Side-chain swaps in a nanobody against a bacterial methyltransferase-domain protein

The target was a bacterial methylated-DNA-[protein]-cysteine S-methyltransferase DNA binding domain-containing protein.

Target sequence: MIGPNFYERVYDFVRQVPRGQVVTYGQVAACLGAPRSSRAVGYALRALTADNDVPWHRVVNHRGQISPRYPAESPMLQRLLLEDEGVRFDTQSRIDLSVYRWHPEEAGM

Starting nanobody, numbered sequentially along the chain: QLQLVESGGGLVQAGGSMRLSCAASRNVVDDVVGWHRQAPGKQRELVAKIVDERTDYADSVKGRFTISRDNTKNTVYLQMNSLKVEDTAVYYCAALDRREYRMYWGQGTQVTVSS

Predicted complex (target, then binder):
């Protein structure tokens, strides 16, 4: 299912996500032609080193939540980064995907 | 790559005032800089933050605490007025580097408010 260079393809895709918008792990996987590989997207993002330019914080789960499955050092960090970009969380710590989800198909991918 | 050093903590009576300082090892104008606190047995919570001249405060401190910064000294301040016993905690300075997507923490300074 996962082809060679899958991690690099994840990083290249996520770099395109605009500031103030988000995508889901499943959305990334599907756009890369591997729709059943959403967990592998999470692992790719967790493999990022400290010196990276990939906006990993713009990837959330299908409920619009910061994923507890990939407990990078900081759910707080991800939330602060998203809030700085104008993304709002509701009282249950969820992002309204109808407002904030990026639609790369419309951006001419 | 960023060092933060808090100072100004100590013992203060309820109703009193105290100012905390956070000295940064580089310019933090482009960072989200904040003060967090952790009381014994409780989780660390954001108290105040400043970015792009915007400030935000936790409801529990609104009207009593003021965050500010002096970019010529790479220093961020927390002015705490009308202190309550409930404000007793270790206060941490933190900076979110928006280009590297990393957060840096100071070592913390104790604030103890006595009744």
């Amino acid at each position: 299912m996962i082809g060679p260079n899958f991690y690099e393809r994840v990083y290249d895709f996520v770099r395109q996500v605009p500031r103030g918008q988000v995508v889901t792990y499943g959305q990334v996987a599907a756009c890369l032609g591997a729709p059943r590989s959403s967990r592998a997207v999470g692992y790719a993002l967790r493999a990022l080193t400290a010196d990276n330019d990939v906006p990993w914080h713009r990837v959330v789960n299908h409920r619009g939540q910061i994923s507890p499955r990939y407990p990078a050092e900081s759910p707080m960090l991800q939330r602060l980064l998203l809030e700085d970009e104008g993304v709002r969380f509701d009282t249950q710590s969820r992002i309204d995907l109808s407002v904030y989800r990026w639609h790369p198909e419309e951006a001419g991918m | 790559q960023l060092q933060l050093v808090e100072s100004g903590g100590g013992l203060v009576q309820a109703g009193g005032s105290m100012r905390l300082s956070c000295a940064a090892s580089r310019n933090v104008v482009d960072d989200v800089v904040g003060w967090h606190r952790q009381a014994p047995g409780k989780q660390r919570e954001l108290v105040a933050k400043i970015v792009d001249e915007r400030t935000d405060y936790a409801d529990s401190v609104k009207g009593r605490f003021t965050i500010s910064r002096d970019n010529t000294k790479n220093t961020v301040y927390l002015q705490m007025n009308s202190l309550k016993v409930e404000d007793t905690a270790v206060y941490y300075c933190a900076a979110l580097d928006r280009r590297e997507y990393r957060m840096y923490w100071g070592q913390g300074t104790q604030v103890t408010v006595s009744s």

All structures and binding outcomes described here were computed by a prediction model rather than measured.

1. R54K+M103Y was likely a large setback. The binder's Met103, in CDR3, had rested against target Leu77 and Leu80, while its Arg54, in CDR2, only grazed Asp84. The variant could not be placed reliably on the target. A bulky, rigid tyrosine may have fitted poorly against the leucines, but this pair alone could not assign blame. The starting sequence remained the working design.

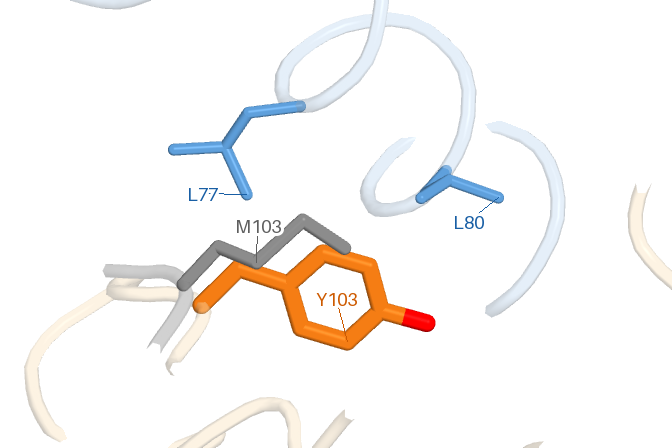
M103Y beside target Leu77 and Leu80, with the old side chain gray, the new one orange and target residues blue. Here and below, any dashes link polar atoms that lie close in one sampled model; the text counts only contacts that most of the models share.

2. The thing to know about E100R is that it strengthened the predicted interaction. Glu100 in CDR3 had held a negative charge near the target's Asp51, and arginine replaced that likely repulsion with a salt bridge. Nearby, binder Tyr101 gained contact with Asp53, while binder Met103 lost Leu80. This became the working design.

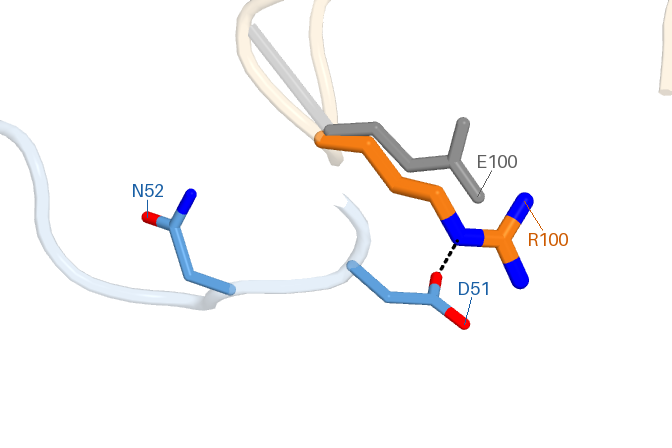
E100R with target Asp51 and Asn52.

3. For V32N+Y101W, the computed verdict was a severely impaired binder. Tyr101 in CDR3 had lain along the target loop from Asp53 to His57 and touched Leu81, while Val32 in CDR1 skimmed Asp84. No dependable arrangement of the new complex emerged. Tryptophan may have been too large for the site, or asparagine a poor substitute for a nonpolar residue. Both were dropped.

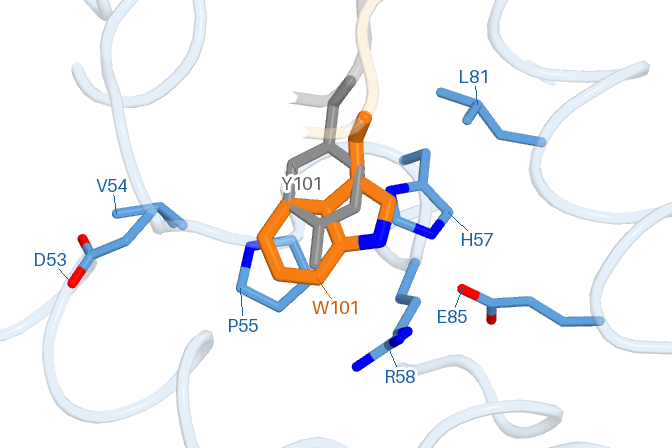
Y101W with target Asp53, Val54, Pro55, His57, Arg58, Leu81 and Glu85.

4. For the V28I+D31V variant, predicted affinity stayed level with the working design. Neither CDR1 position touched the target consistently before or after, which may explain why even removing a charge mattered little. Binder Leu96 lost its contact with Leu77 at no evident cost. The swaps were not kept.

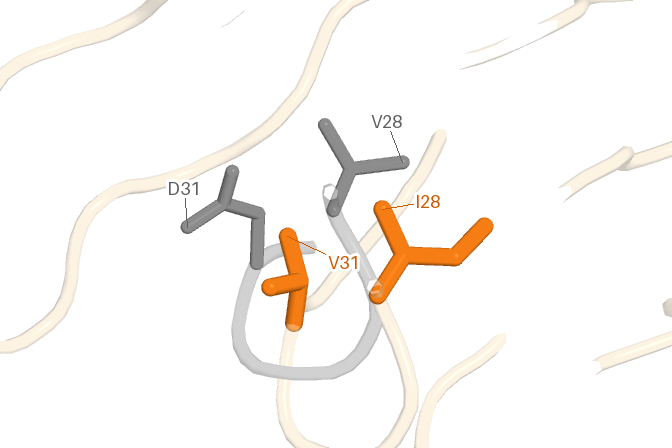
V28I+D31V, with no target residue near enough to draw.

5. With V33I+L96V in place, modelled binding was stronger than for the working design. In CDR3, the smaller Val96 kept target Leu77 and Leu81 but gave up Leu80, and position 33 in CDR1 made no lasting contact in either form. The contacts did not explain the gain, and neither swap could be credited alone. Both joined E100R in the working design.

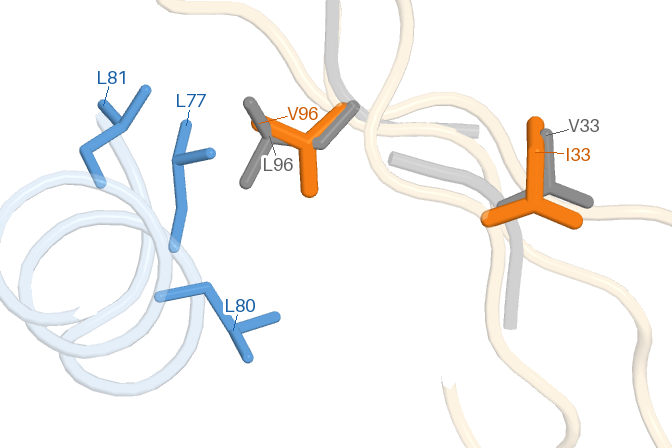
V33I+L96V with target Leu77, Leu80 and Leu81.

6. R98K+R102T was likely a wash. In CDR3, Lys98 preserved arginine's packing and salt bridge with target Asp84, without the close approach to positively charged Arg19. Thr102 only brushed Ala50, where Arg102 had packed, and binder Arg100 settled against Asp51. Either positive side chain seemed to serve at position 98. The working design was unchanged.

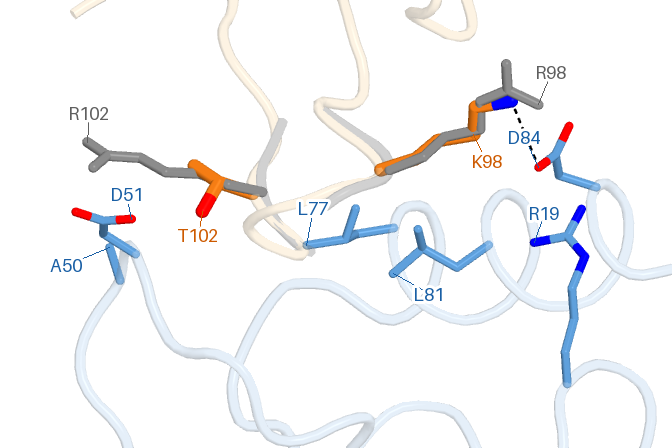
R98K+R102T with target Arg19, Ala50, Asp51, Leu77, Leu81 and Asp84.

7. Y101H weakened the predicted interaction with the target. Histidine retained most of tyrosine's contacts with the target loop and Leu81, trading packing against Val54 for a hydrogen bond to its backbone. The smaller, more polar ring may have covered this surface less well, a reminder that an added hydrogen bond need not pay off. Tyr101 stayed.

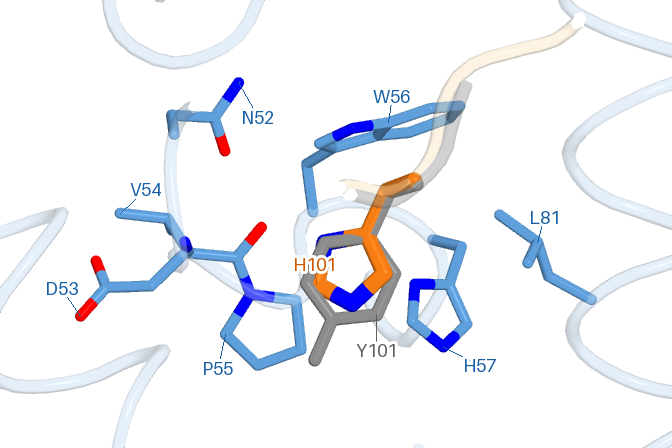
Y101H with target residues Asn52 to His57 and Leu81.

8. The prediction for R100H+Y101K was an equivalent binder. Arg100 had made only glancing contact near target Asp51 in this comparison, and His100 just reached Ala50. Lys101 held Trp56, His57 and Leu81 but released Asp53 to Pro55. Elsewhere, binder Met103 replaced Trp105 against target Met76, and binder Arg102 left Ala50. Why these losses cost so little was unclear, but a ring at 101 was evidently not essential in this pairing. Neither swap was adopted.

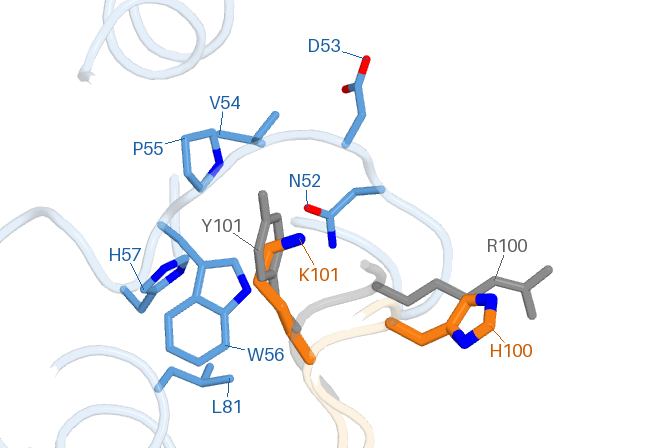
R100H+Y101K with target residues Asn52 to His57 and Leu81.

9. For the R98Y variant, expected affinity fell sharply. Tyrosine formed hydrogen bonds to target Arg19, Asp84 and Glu85 and leaned on Leu81, but the salt bridge to Asp84 was gone. Binder Lys49 also lost its bridge to Glu83, and binder Val96 lost Leu81. A new bridge from binder Arg102 to Glu73 did not compensate, suggesting that this acidic stretch of helix preferred a positive partner. Arg98 was retained.

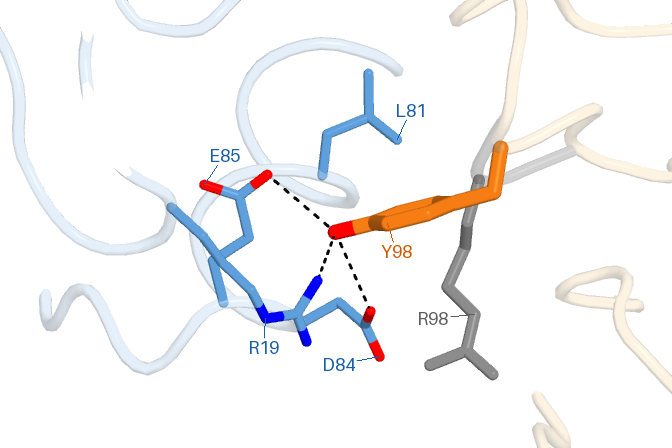
R98Y with target Arg19, Leu81, Asp84 and Glu85.

10. With R54K alone, predicted binding was about the same as for the working design. Neither arginine nor lysine at this CDR2 position engaged the target steadily. That pointed to M103Y as the probable trouble in the first variant, although the surrounding sequence had since changed. The swap was set aside.

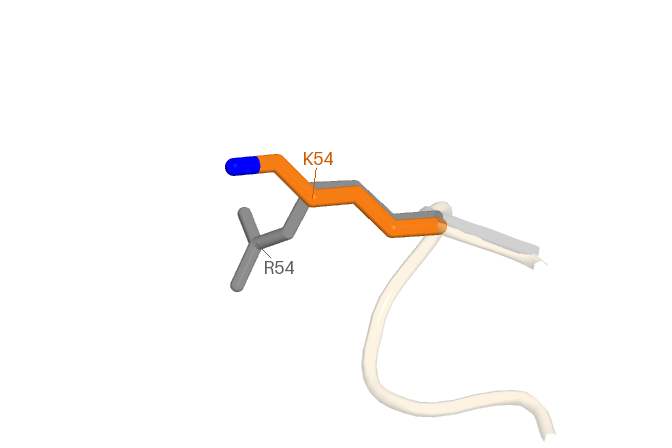
R54K, with no target residue within drawing distance.

11. V32F+R100H likely made little difference. Phe32 added target Leu80 to valine's contact with Asp84, while His100, like arginine, only skirted Ala50 to Asn52. Binder Arg102 gained a salt bridge to Glu73, and binder Arg98 lost its packing against Asp84. Extra contacts brought no net benefit here, and the working design stood.

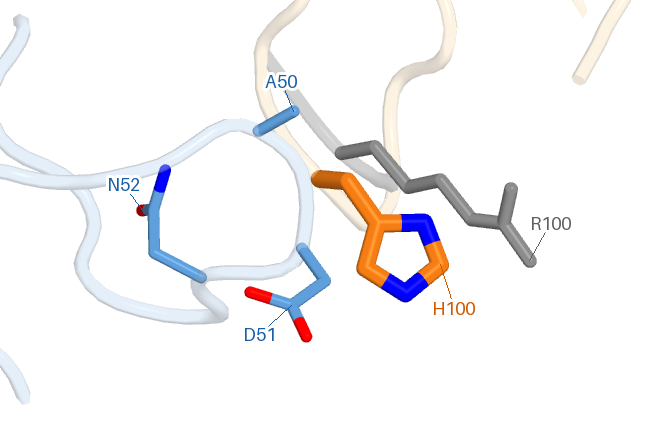
R100H with target Ala50, Asp51 and Asn52.

12. The thing to know about M103V is that it greatly weakened the modelled interaction. Methionine had spanned target Leu77 and Leu80, whereas valine reached only Leu77. Both are nonpolar, so the difference probably lay in shape: a long, flexible chain can adapt to a helix surface in ways a short, branched one cannot. Met103 stayed.

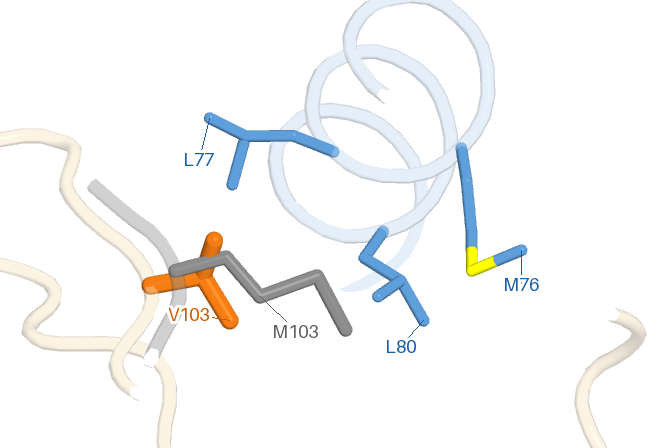
M103V with target Met76, Leu77 and Leu80.

13. For V32I+V96I, the computed verdict was an improved binder. Ile32 stayed against target Asp84, and Ile96 recovered Leu80 while holding Leu77 and Leu81, although binder Arg98 lost its packing against Asp84. Isoleucine may have combined valine's branching near the backbone with leucine's reach, but the two swaps were not tested apart. Both entered the working design.

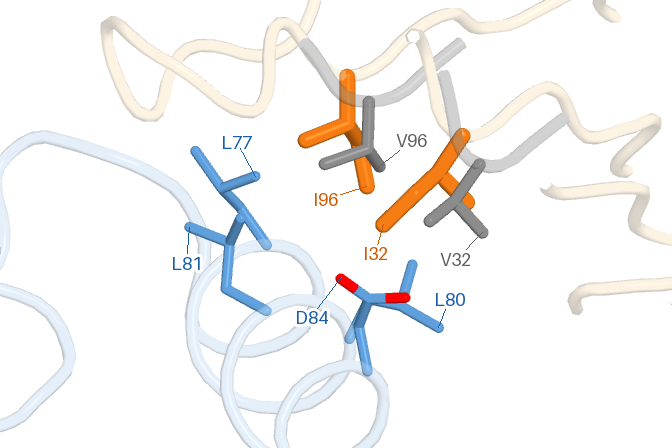
V32I+V96I with target Leu77, Leu80, Leu81 and Asp84.

14. For the R99E+Y101H variant, predicted affinity fell. Position 99 in CDR3 made only light contact with target Asn52 and Asp53, whichever charge it carried. His101 still lay along the loop but lacked tyrosine's contact with Leu81 and its backbone hydrogen bond to Trp56. This echoed Y101H alone, though a negative charge near Asp53 may have contributed. Neither swap was kept.

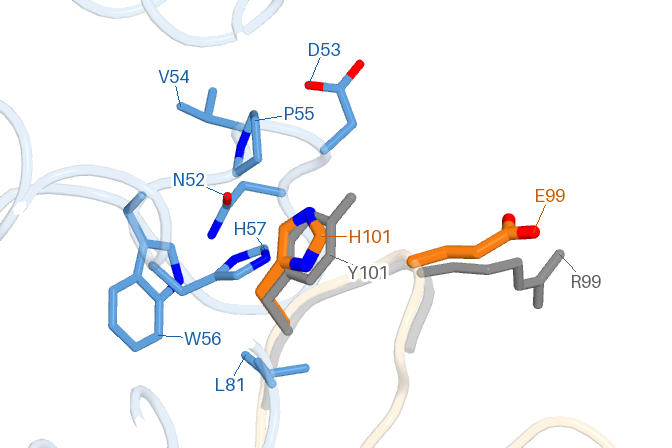
R99E+Y101H with target residues Asn52 to His57 and Leu81.

15. With R98N+R100K in place, binding was expected to be weaker than for the working design. Lys100 kept the salt bridge to target Asp51 but lost arginine's packing there. The short, neutral Asn98 scarcely reached Leu81 and Asp84, forfeiting the bridge to the latter. Given R98Y, that seemed the likelier cause. Both arginines remained.

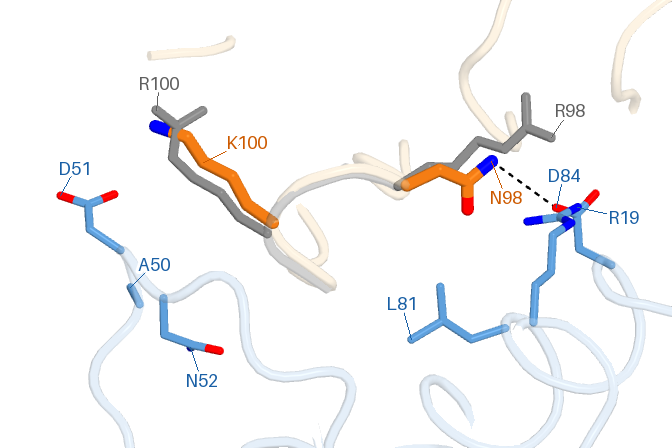
R98N+R100K with target Arg19, Ala50, Asp51, Asn52, Leu81 and Asp84.

16. D52G+M103L was likely a setback. Binder position 52, in CDR2, had no stable target contact either way, and Leu103 met target Leu77 just as methionine had, so the contacts left the result unexplained. Glycine may have loosened CDR2, or branched leucine may have fitted less well. The pair was discarded.

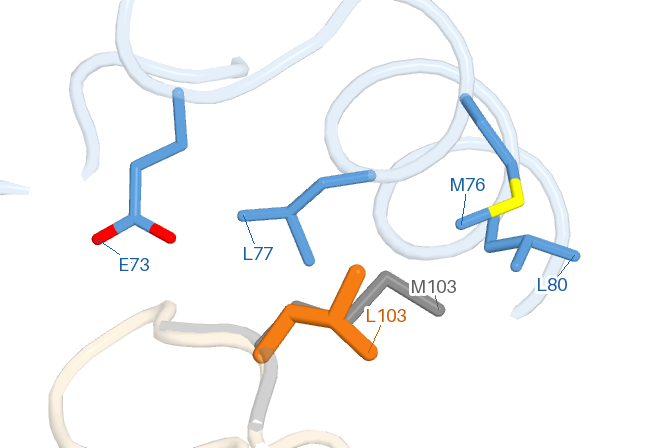
M103L with target Glu73, Met76, Leu77 and Leu80.

The best design overall was variant 13, which differed from the start by V32I+V33I+L96I+E100R. It was predicted to bind far better than the start, with a confidently modelled interface.

Final sequence: QLQLVESGGGLVQAGGSMRLSCAASRNVVDDIIGWHRQAPGKQRELVAKIVDERTDYADSVKGRFTISRDNTKNTVYLQMNSLKVEDTAVYYCAAIDRRRYRMYWGQGTQVTVSS

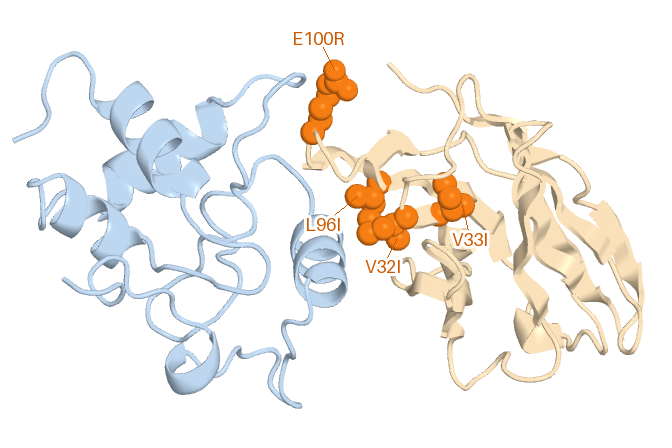
The whole final complex, with the target pale blue, the binder pale orange and side chains that differ from the start as orange spheres.

Against this target, the predictions favored nonpolar cover for the helix bearing Met76, Leu77, Leu80 and Leu81. The binder supplied it with Ile96 across the three leucines, flexible Met103 on Leu77, and framework His36 and Trp105 on Met76. Isoleucines at binder positions 32 and 33 accompanied the gains at 96, though their own shares were unresolved. Tyr101 linked that helix to the target's Asp53 to His57 loop.

The predictions also favored a positive side chain at binder position 98, facing Asp84, and arginine over glutamate at 100, facing Asp51. Histidine was tolerated at 100 in paired swaps, so removing the negative charge may have mattered most. The changes to avoid were neutral replacements at 98, histidine at 101 and valine at 103, and, less certainly because they came in pairs, tryptophan at 101 and tyrosine or leucine at 103.